# Nanobody edits at a helical face of a bacterial carrier domain-containing protein

Target, a bacterial carrier domain-containing protein (possibly one domain of it): MSEKIFVPPHTETEQILVRLWQELLDRDRISIEDNFFELGGDSLLAIQLTTKIKNTFQIELPIEKLLQATTITKLAEAIEEIIFAEIAALDEAEAEQLSQSNGF

Starting nanobody (VHH): QVQLVESGGGLVQAEGSLRLSCLVSGDNFDALSLGWYRQAPGKQREFVARIVLLDSIKYADSVRGRFTISKDNSKKTLYLQMGSLQPEDTAVYYCRLLQRPGYWGQGTQVTVSS

Predicted structure:
């Protein structure tokens, strides 16, 4: 059947995740379409990856989301979604605070 | 552990320019979402500019076109290039890690004289 194509990282989030997976899985060559568990990942390594992501991106990533996002492509998308949701919440809070100041 | 240290403030005449720096200690600077806020005397701290990750940038309406935010990943530094400065830009300017509430630098004073 067709051979799996190597896909290099396209975004900075993907580049960072490639480095995290290289360190965690002890591999030099990581395609952003590679499956974490097919590369030798397991439940313990998945938990360690959530800790690395928390410290690296300053987010809380539930283990359940990581287990559903088995490629770097999917994982990067999930991480960015969380970040932009947090920023949207910050924008809403700042707009509320400004409204209260102006309205007395 | 991330630490934020602002510098580059000072006294400048109206229409002048100033560049603020925020040195960010810690790992993974390029993964951080960072911003600038300011607080004028007697006012609440207000948003100035932010950059989310590398390229999602937003400015407050009052500074758009005059201020430019940027990141230099090699120097782990966030910048705010301020041009066409006016007396109403006088404030203490703070660097902020956006994903961590209450996570601010100590601030740097900018004073714009007429």
């Amino acid at each position: 059947m067709s051979e799996k194509i190597f896909v290099p990282p396209h975004t900075e989030t993907e580049q960072i995740l490639v480095r995290l997976w290289q360190e965690l899985l002890d591999r030099d060559r990581i395609s952003i379409e590679d499956n974490f568990f097919e590369l030798g990942g397991d439940s313990l390594l998945a938990i360690q990856l959530t800790t690395k992501i928390k410290n690296t991106f300053q987010i809380e990533l539930p283990i359940e989301k990581l287990l559903q996002a088995t490629t770097i492509t999917k994982l990067a998308e999930a991480i960015e979604e969380i970040i932009f949701a947090e920023i949207a919440a910050l924008d809403e809070a700042e707009a509320e605070q400004l409204s209260q100041s102006n309205g007395f | 552990q991330v630490q934020l240290v602002e510098s580059g403030g000072g006294l400048v005449q109206a229409e002048g320019s100033l560049r603020l720096s925020c040195l960010v200690s810690g790992d993974n600077f390029d993964a951080l979402s960072l911003g600038w806020y300011r607080q004028a005397p007697g006012k609440q701290r207000e948003f100035v500019a932010r950059i989310v990750l590398l390229d999602s940038i937003k400015y407050a309406d009052s500074v758009r076109g005059r201020f430019t935010i940027s990141k230099d990943n090699s120097k782990k530094t966030l910048y705010l290039q301020m041009g066409s400065l006016q007396p109403e830009d006088t404030a203490v300017y703070y660097c902020r890690l956006l994903q961590r509430p209450g996570y601010w630098g100590q601030g740097t004073q900018v004073t714009v004289s007429s």

The site was mostly helical. It combined nonpolar target residues (I16, F57, I83, F84, I87, L90) with acidic ones (E12, E80, E86, D91, E94), and included a loop at Q58 and I59. Numbering is sequential along each chain and follows no antibody scheme.

All structures and binding effects here are model predictions, and experiments might show otherwise. Each variant was made from the running best, initially the starting nanobody, and compared with it. Edits were carried forward only where stated.

## CDR contacts around target T56, F57 and F84

The first variant combined A31N in CDR1 with R100K in CDR3. Binder A31 had rested against target T56 and F57, while R100 hydrogen-bonded to target Q58. Predicted affinity fell sharply, and the complex could not be modelled reliably. Asparagine may have crowded a snug site, but the two edits could not be separated.

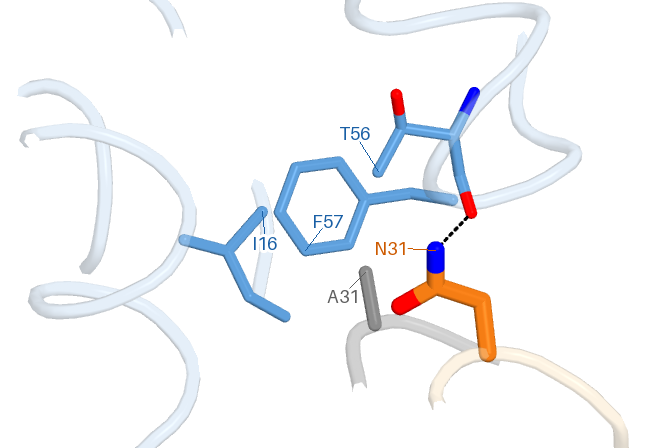
A31N beside target I16, T56 and F57, with the old side chain gray, the new one orange and target residues blue. Each close-up shows one of several predicted models, with close polar atoms joined by dashes; only those that persist from model to model count as bonds in the text.

S56E changed a CDR2 serine that lay against target F84. The edit was predicted to be advantageous and entered the running best. The glutamate only grazed F84, but binder L53 shifted from target E80 toward T13 and F57, and binder L54 from E12 to E80. The benefit may have come from this reseating of the loop.

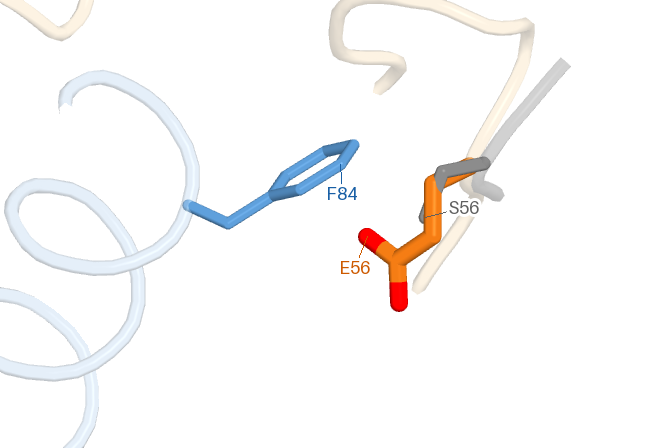
S56E with target F84.

R96F replaced a CDR3 arginine that formed a salt bridge with target E94. It was predicted to destabilize the complex severely, leaving no dependable binding geometry. An uncharged aromatic ring was probably a poor substitute for a flexible cation beside this acidic helix.

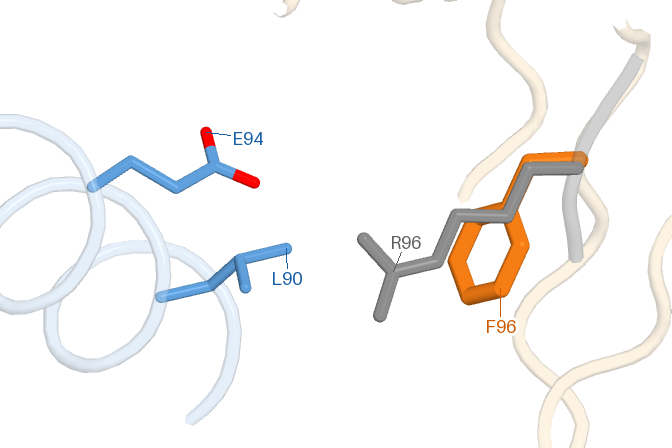
R96F, laid onto the earlier design's pose, with target L90 and E94.

N28L and S33T were made together in CDR1. Binder N28 had hydrogen-bonded to the backbone of target N55 and T56, and S33 had brushed target I83 and I87. This variant underperformed in silico. Leucine touched N55 and T56 without hydrogen bonds, threonine met I87, and the CDR2 shift seen with S56E largely reversed. Added bulk at either position could have been responsible.

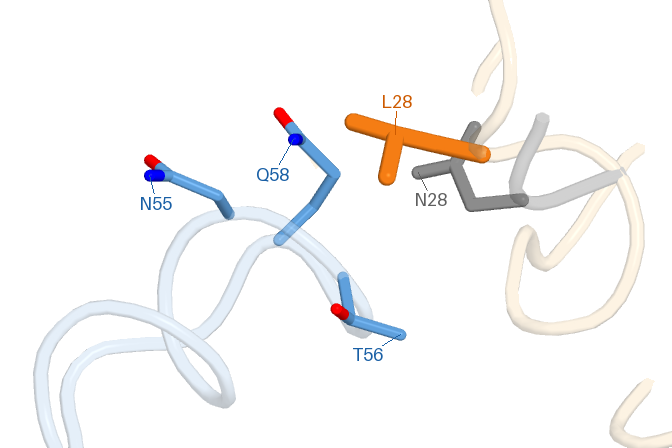
N28L near target N55, T56 and Q58.

L54I altered a CDR2 leucine that contacted target T11, E80 and F84. Predicted affinity fell. Isoleucine lay against target E12 instead, and binder D30 lost its contacts with target I16 and R19. Branching close to the backbone may have kept the side chain from reaching the leucine's niche.

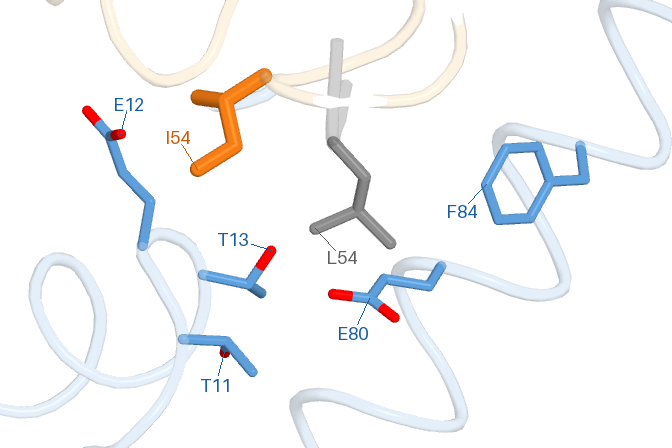
L54I among target T11, E12, T13, E80 and F84.

Q99E changed a CDR3 glutamine that hydrogen-bonded to the backbone of target F57 and leaned on Q58. The edit was predicted to be highly damaging, and no credible placement emerged. Glutamate has nearly the same shape, but it lacks the amide's hydrogen-bond donor and would bring negative charge near target E86. Either difference could explain the loss.

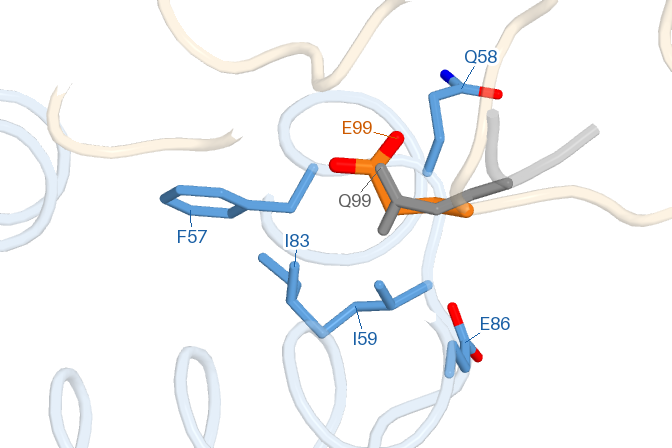
Q99E near target F57, Q58, I59, I83 and E86.

## The target's Q58 loop and the neighboring helix

L53I in CDR2 was paired with R100G in CDR3. Binder L53 had touched target T13, F57 and I83, and R100 had hydrogen-bonded to target Q58. The pair outperformed the running best in silico, and both edits were kept. Isoleucine settled against target E80, I83 and F84, while the glycine backbone hydrogen-bonded to the Q58 backbone and to E86. Binder Y37 lost its contact with target E94. Glycine may have let CDR3 approach more closely, although neither edit was tested alone.

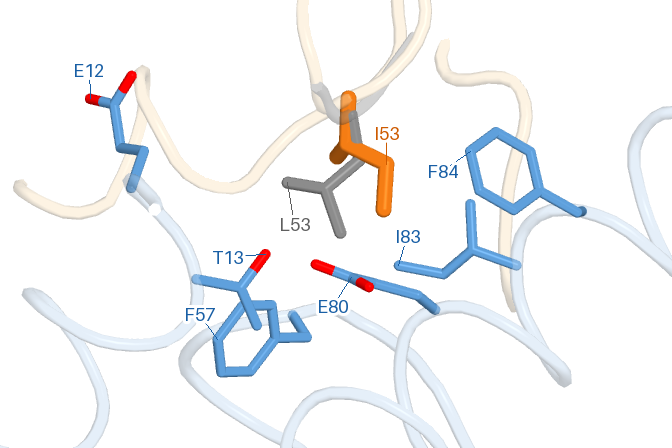
L53I among target E12, T13, F57, E80, I83 and F84.

N28A removed the binder amide that bonded to the backbone of target N55 and T56. It was predicted to be tolerated, with no clear gain, and was not kept. Alanine still touched T56, while binder D30 lost its salt bridge to target R19. The hydrogen bonds thus seemed dispensable, so their loss alone probably did not explain the N28L/S33T result.

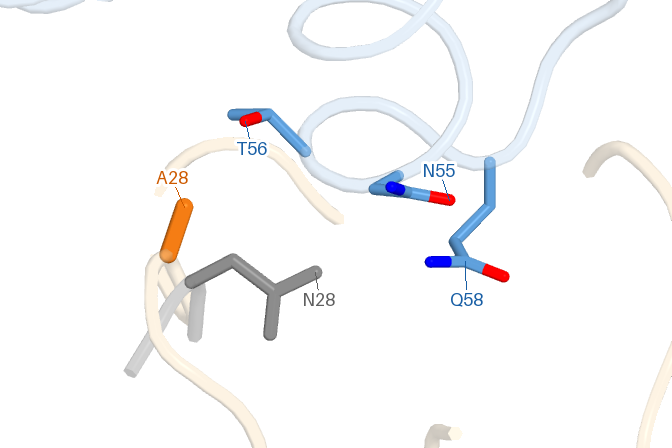
N28A near target N55, T56 and Q58.

L98S and G100Y both lay in CDR3, where L98 covered target I87 and L90 and the G100 backbone bonded to target Q58 and E86. Together they were expected to hurt greatly, and the nanobody's position became uncertain. Serine would strip away nonpolar cover and tyrosine could obstruct the close backbone approach, so either might have sufficed.

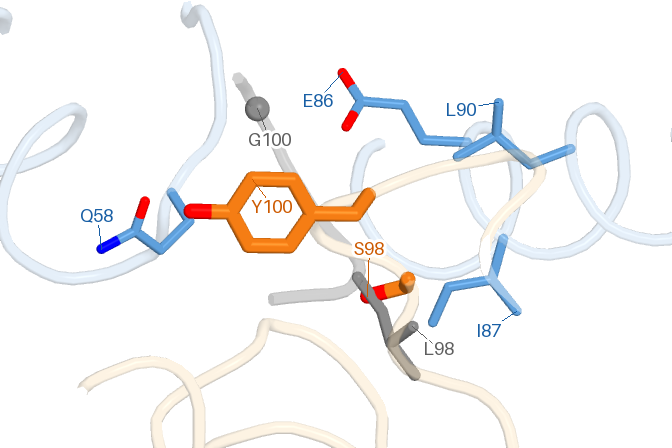
L98S and G100Y with target Q58, E86, I87 and L90.

A31S added a hydroxyl to the binder alanine that sat against target T56 and F57. The edit was predicted to destabilize the complex. Serine kept those contacts and gained a hydrogen bond to the T56 backbone, while the bridge from binder D30 to target R19 disappeared. The new bond may not have repaid the cost of removing water from a hydroxyl beside F57.

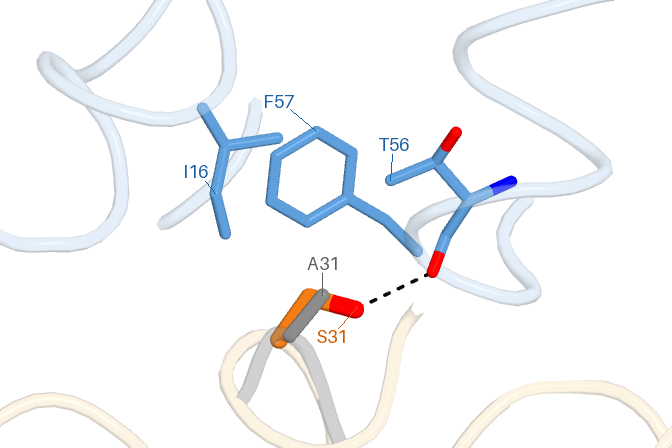
A31S beside target I16, T56 and F57.

S33V and R96G changed two binder residues that made only light contact at this stage, S33 with target I83 and I87, and R96 with target L90. Predicted affinity dropped steeply. Valine skimmed I83, glycine had no lasting partner, and binder I53 moved from target E80 and I83 toward T13 and F57. The edited residues' contacts did not explain so large a loss. Given R96F, the arginine may have contributed through overall charge or loop support, but S33V could not be excluded.

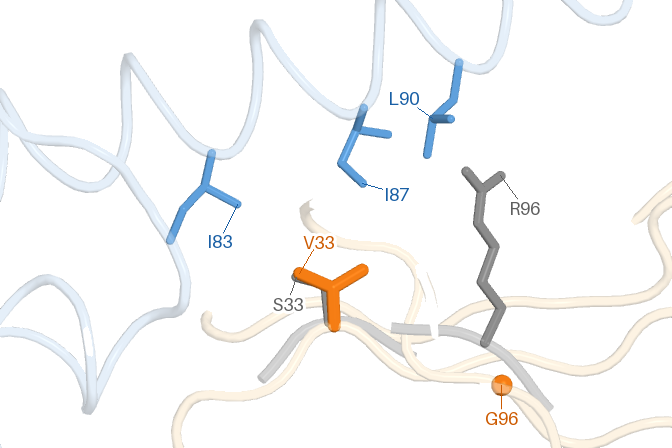
S33V and R96G with target I83, I87 and L90.

Another variant joined L32A in CDR1 with L98F in CDR3. Binder L32 had lain at the fringe of target T56 and Q58, and L98 against target I87 and L90. It underperformed badly in silico and yielded no trustworthy pose. The ring may have been too large for that patch, or shortening L32 may have loosened CDR1.

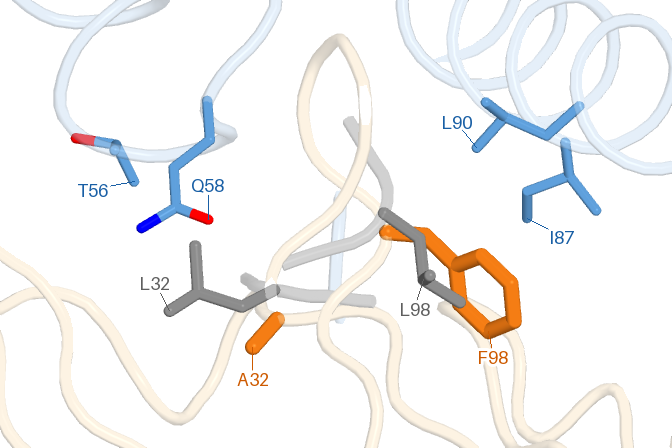
L98F and L32A with target T56, Q58, I87 and L90.

K58R and Q99R introduced arginines into CDR2 and CDR3. Binder K58 had formed a salt bridge with target D91, while Q99 bonded to the target F57 backbone and touched I83. The combination was predicted to be very damaging. R58 kept the D91 bridge, and R99 reached target Q58, I59 and I87 and paired with E86. However, the F57 bond was gone, as were the backbone bonds of binder G100. The longer residue at 99 may have displaced CDR3, though its effect was not isolated.

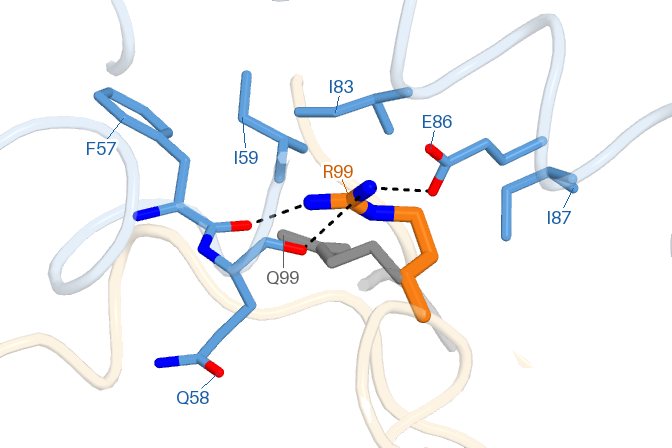
Q99R among target F57, Q58, I59, I83, E86 and I87.

## Contacts near target D91, F84 and E12

R50I replaced a CDR2 arginine that lay across target I87 and formed a salt bridge with D91. It was expected to hurt substantially. Isoleucine made no persistent target contact, and binder I53 lost its hold on target E80 and F84. Arginine apparently supplied both the reach to cover I87 and the charge to pair with D91.

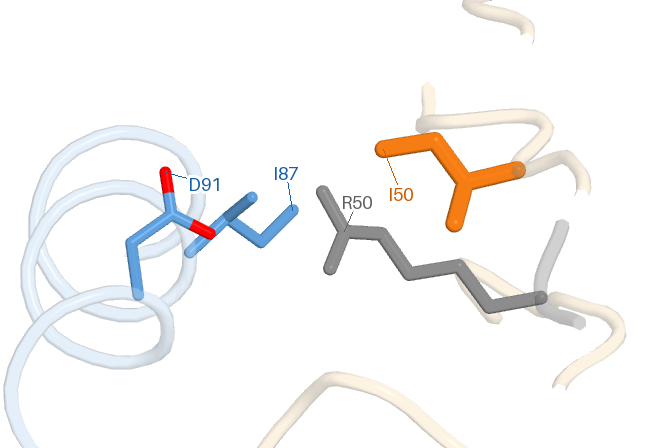
R50I with target I87 and D91.

D30H was combined with L54M. Binder D30 had touched target I16, paired with R19 and sat against the like-charged E12, while L54 contacted target T11, E80 and F84. Predicted affinity was essentially unchanged, and neither edit was retained. Histidine touched E12 and I16 without the salt bridge, and methionine kept the leucine's partners. Unlike isoleucine, methionine is unbranched near the backbone, which may have suited this niche, although the two edits could have offset each other.

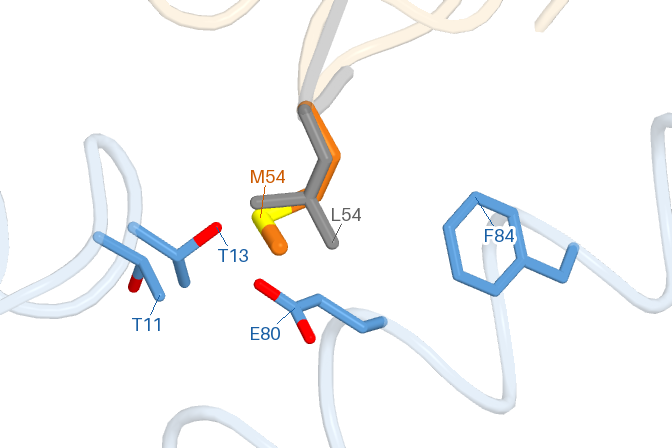
L54M among target T11, T13, E80 and F84.

V52A shortened a CDR2 valine that rested on target I87. It was predicted to stabilize the complex greatly and became part of the running best. Alanine touched target F84 and I87 only lightly. Elsewhere, binder K71 gained a salt bridge to target E12, binder P101 met target Q58, and binder D30 no longer crowded E12, though binder L98 left I87. The smaller side chain probably let the whole nanobody seat more favorably.

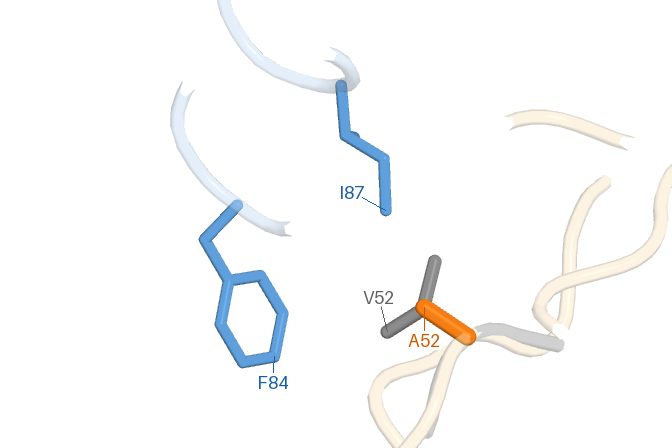
V52A beside target F84 and I87.

D30G removed the CDR1 side chain that touched target I16 and paired with R19. The edit was neutral in silico and was not adopted. Glycine stayed only loosely near target E12 and I16. As with D30H, the R19 bridge appeared expendable, making its loss an unlikely explanation for the L54I and A31S results.

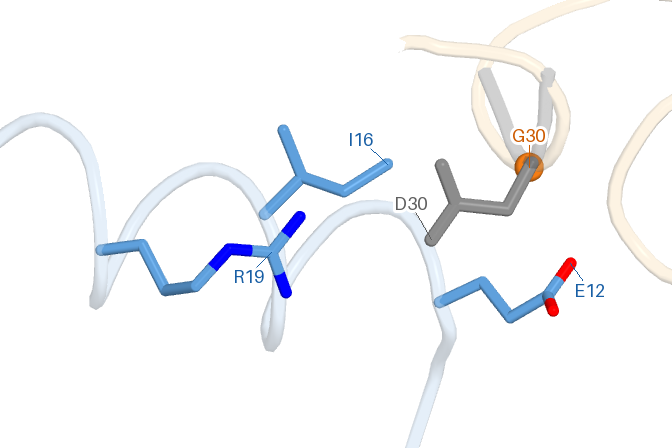
D30G near target E12, I16 and R19.

R50A truncated the binder arginine that spanned target I87 and D91. Predicted affinity fell markedly. Alanine did not engage the target, and binder framework residues R45 and F47 lost contact with target Q97 and E94, respectively. Together with R50I, this suggested a need for a long, positively charged side chain.

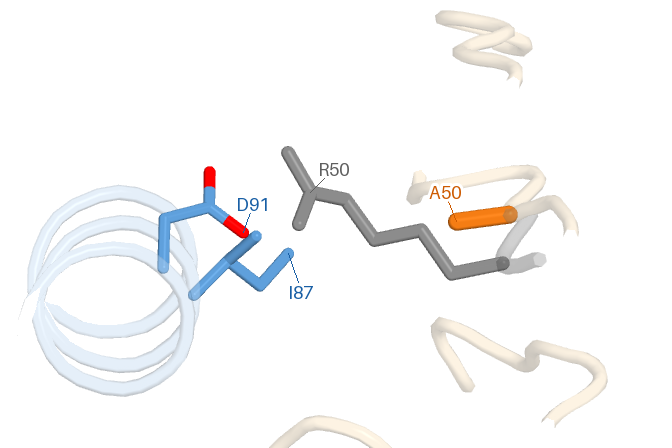
R50A with target I87 and D91.

K58N replaced the CDR2 lysine that also paired with target D91. It was expected to hurt, though less than the R50 edits. Asparagine found no stable partner, and the same framework contacts were lost. It was probably too short to reach D91 and lacked the charge to attract it.

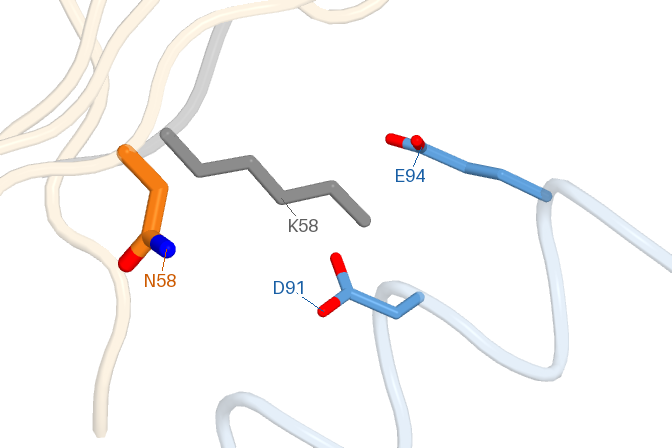
K58N near target D91 and E94.

## What the target wants from a binder

The overall best design carried S56E, L53I, R100G and V52A. It far outperformed the starting nanobody in silico, and its interface was modelled with confidence.

Its sequence: QVQLVESGGGLVQAEGSLRLSCLVSGDNFDALSLGWYRQAPGKQREFVARIAILDEIKYADSVRGRFTISKDNSKKTLYLQMGSLQPEDTAVYYCRLLQGPGYWGQGTQVTVSS

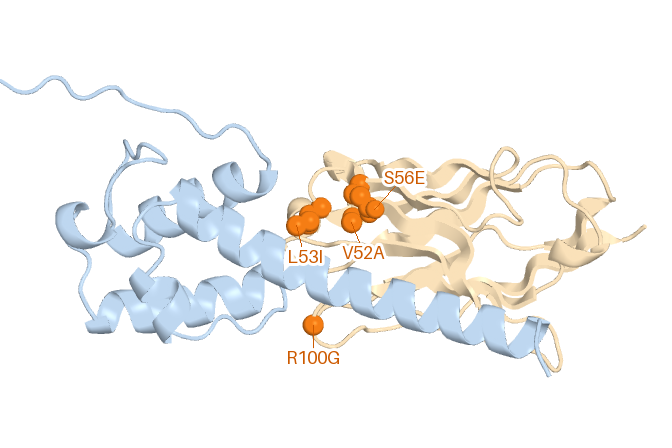
The whole final complex, with the target pale blue, the binder pale orange and side chains that differ from the start as orange spheres.

The predictions favored positive charge facing the target's acidic helix, above all binder R50 across I87 to D91, supported by K58. They also favored keeping R96, although its role was less clear.

Along the target's nonpolar stripe, they favored aliphatic side chains of moderate size: binder I53 at I83 and F84, L54 at F84, and L98 at L90. Small alanines were preferred at binder position 52, beside I87, and position 31, beside T56 and F57. Binder E56 was favored over serine, perhaps indirectly.

At the target's F57–Q58 segment, the preferred arrangement was a neutral glutamine at binder position 99 and a closely approaching backbone at G100. The evidence for I53, L98 and G100 came only from paired edits. Binder positions 28 and 30 accepted smaller residues.

The predictions argued against removing the cations at binder positions 50, 58 and 96, placing an acid at 99, adding a polar group at 31, or using isoleucine at 54. New hydrogen bonds and salt bridges did not guarantee higher predicted affinity, and the largest single-step gain came from making a side chain smaller.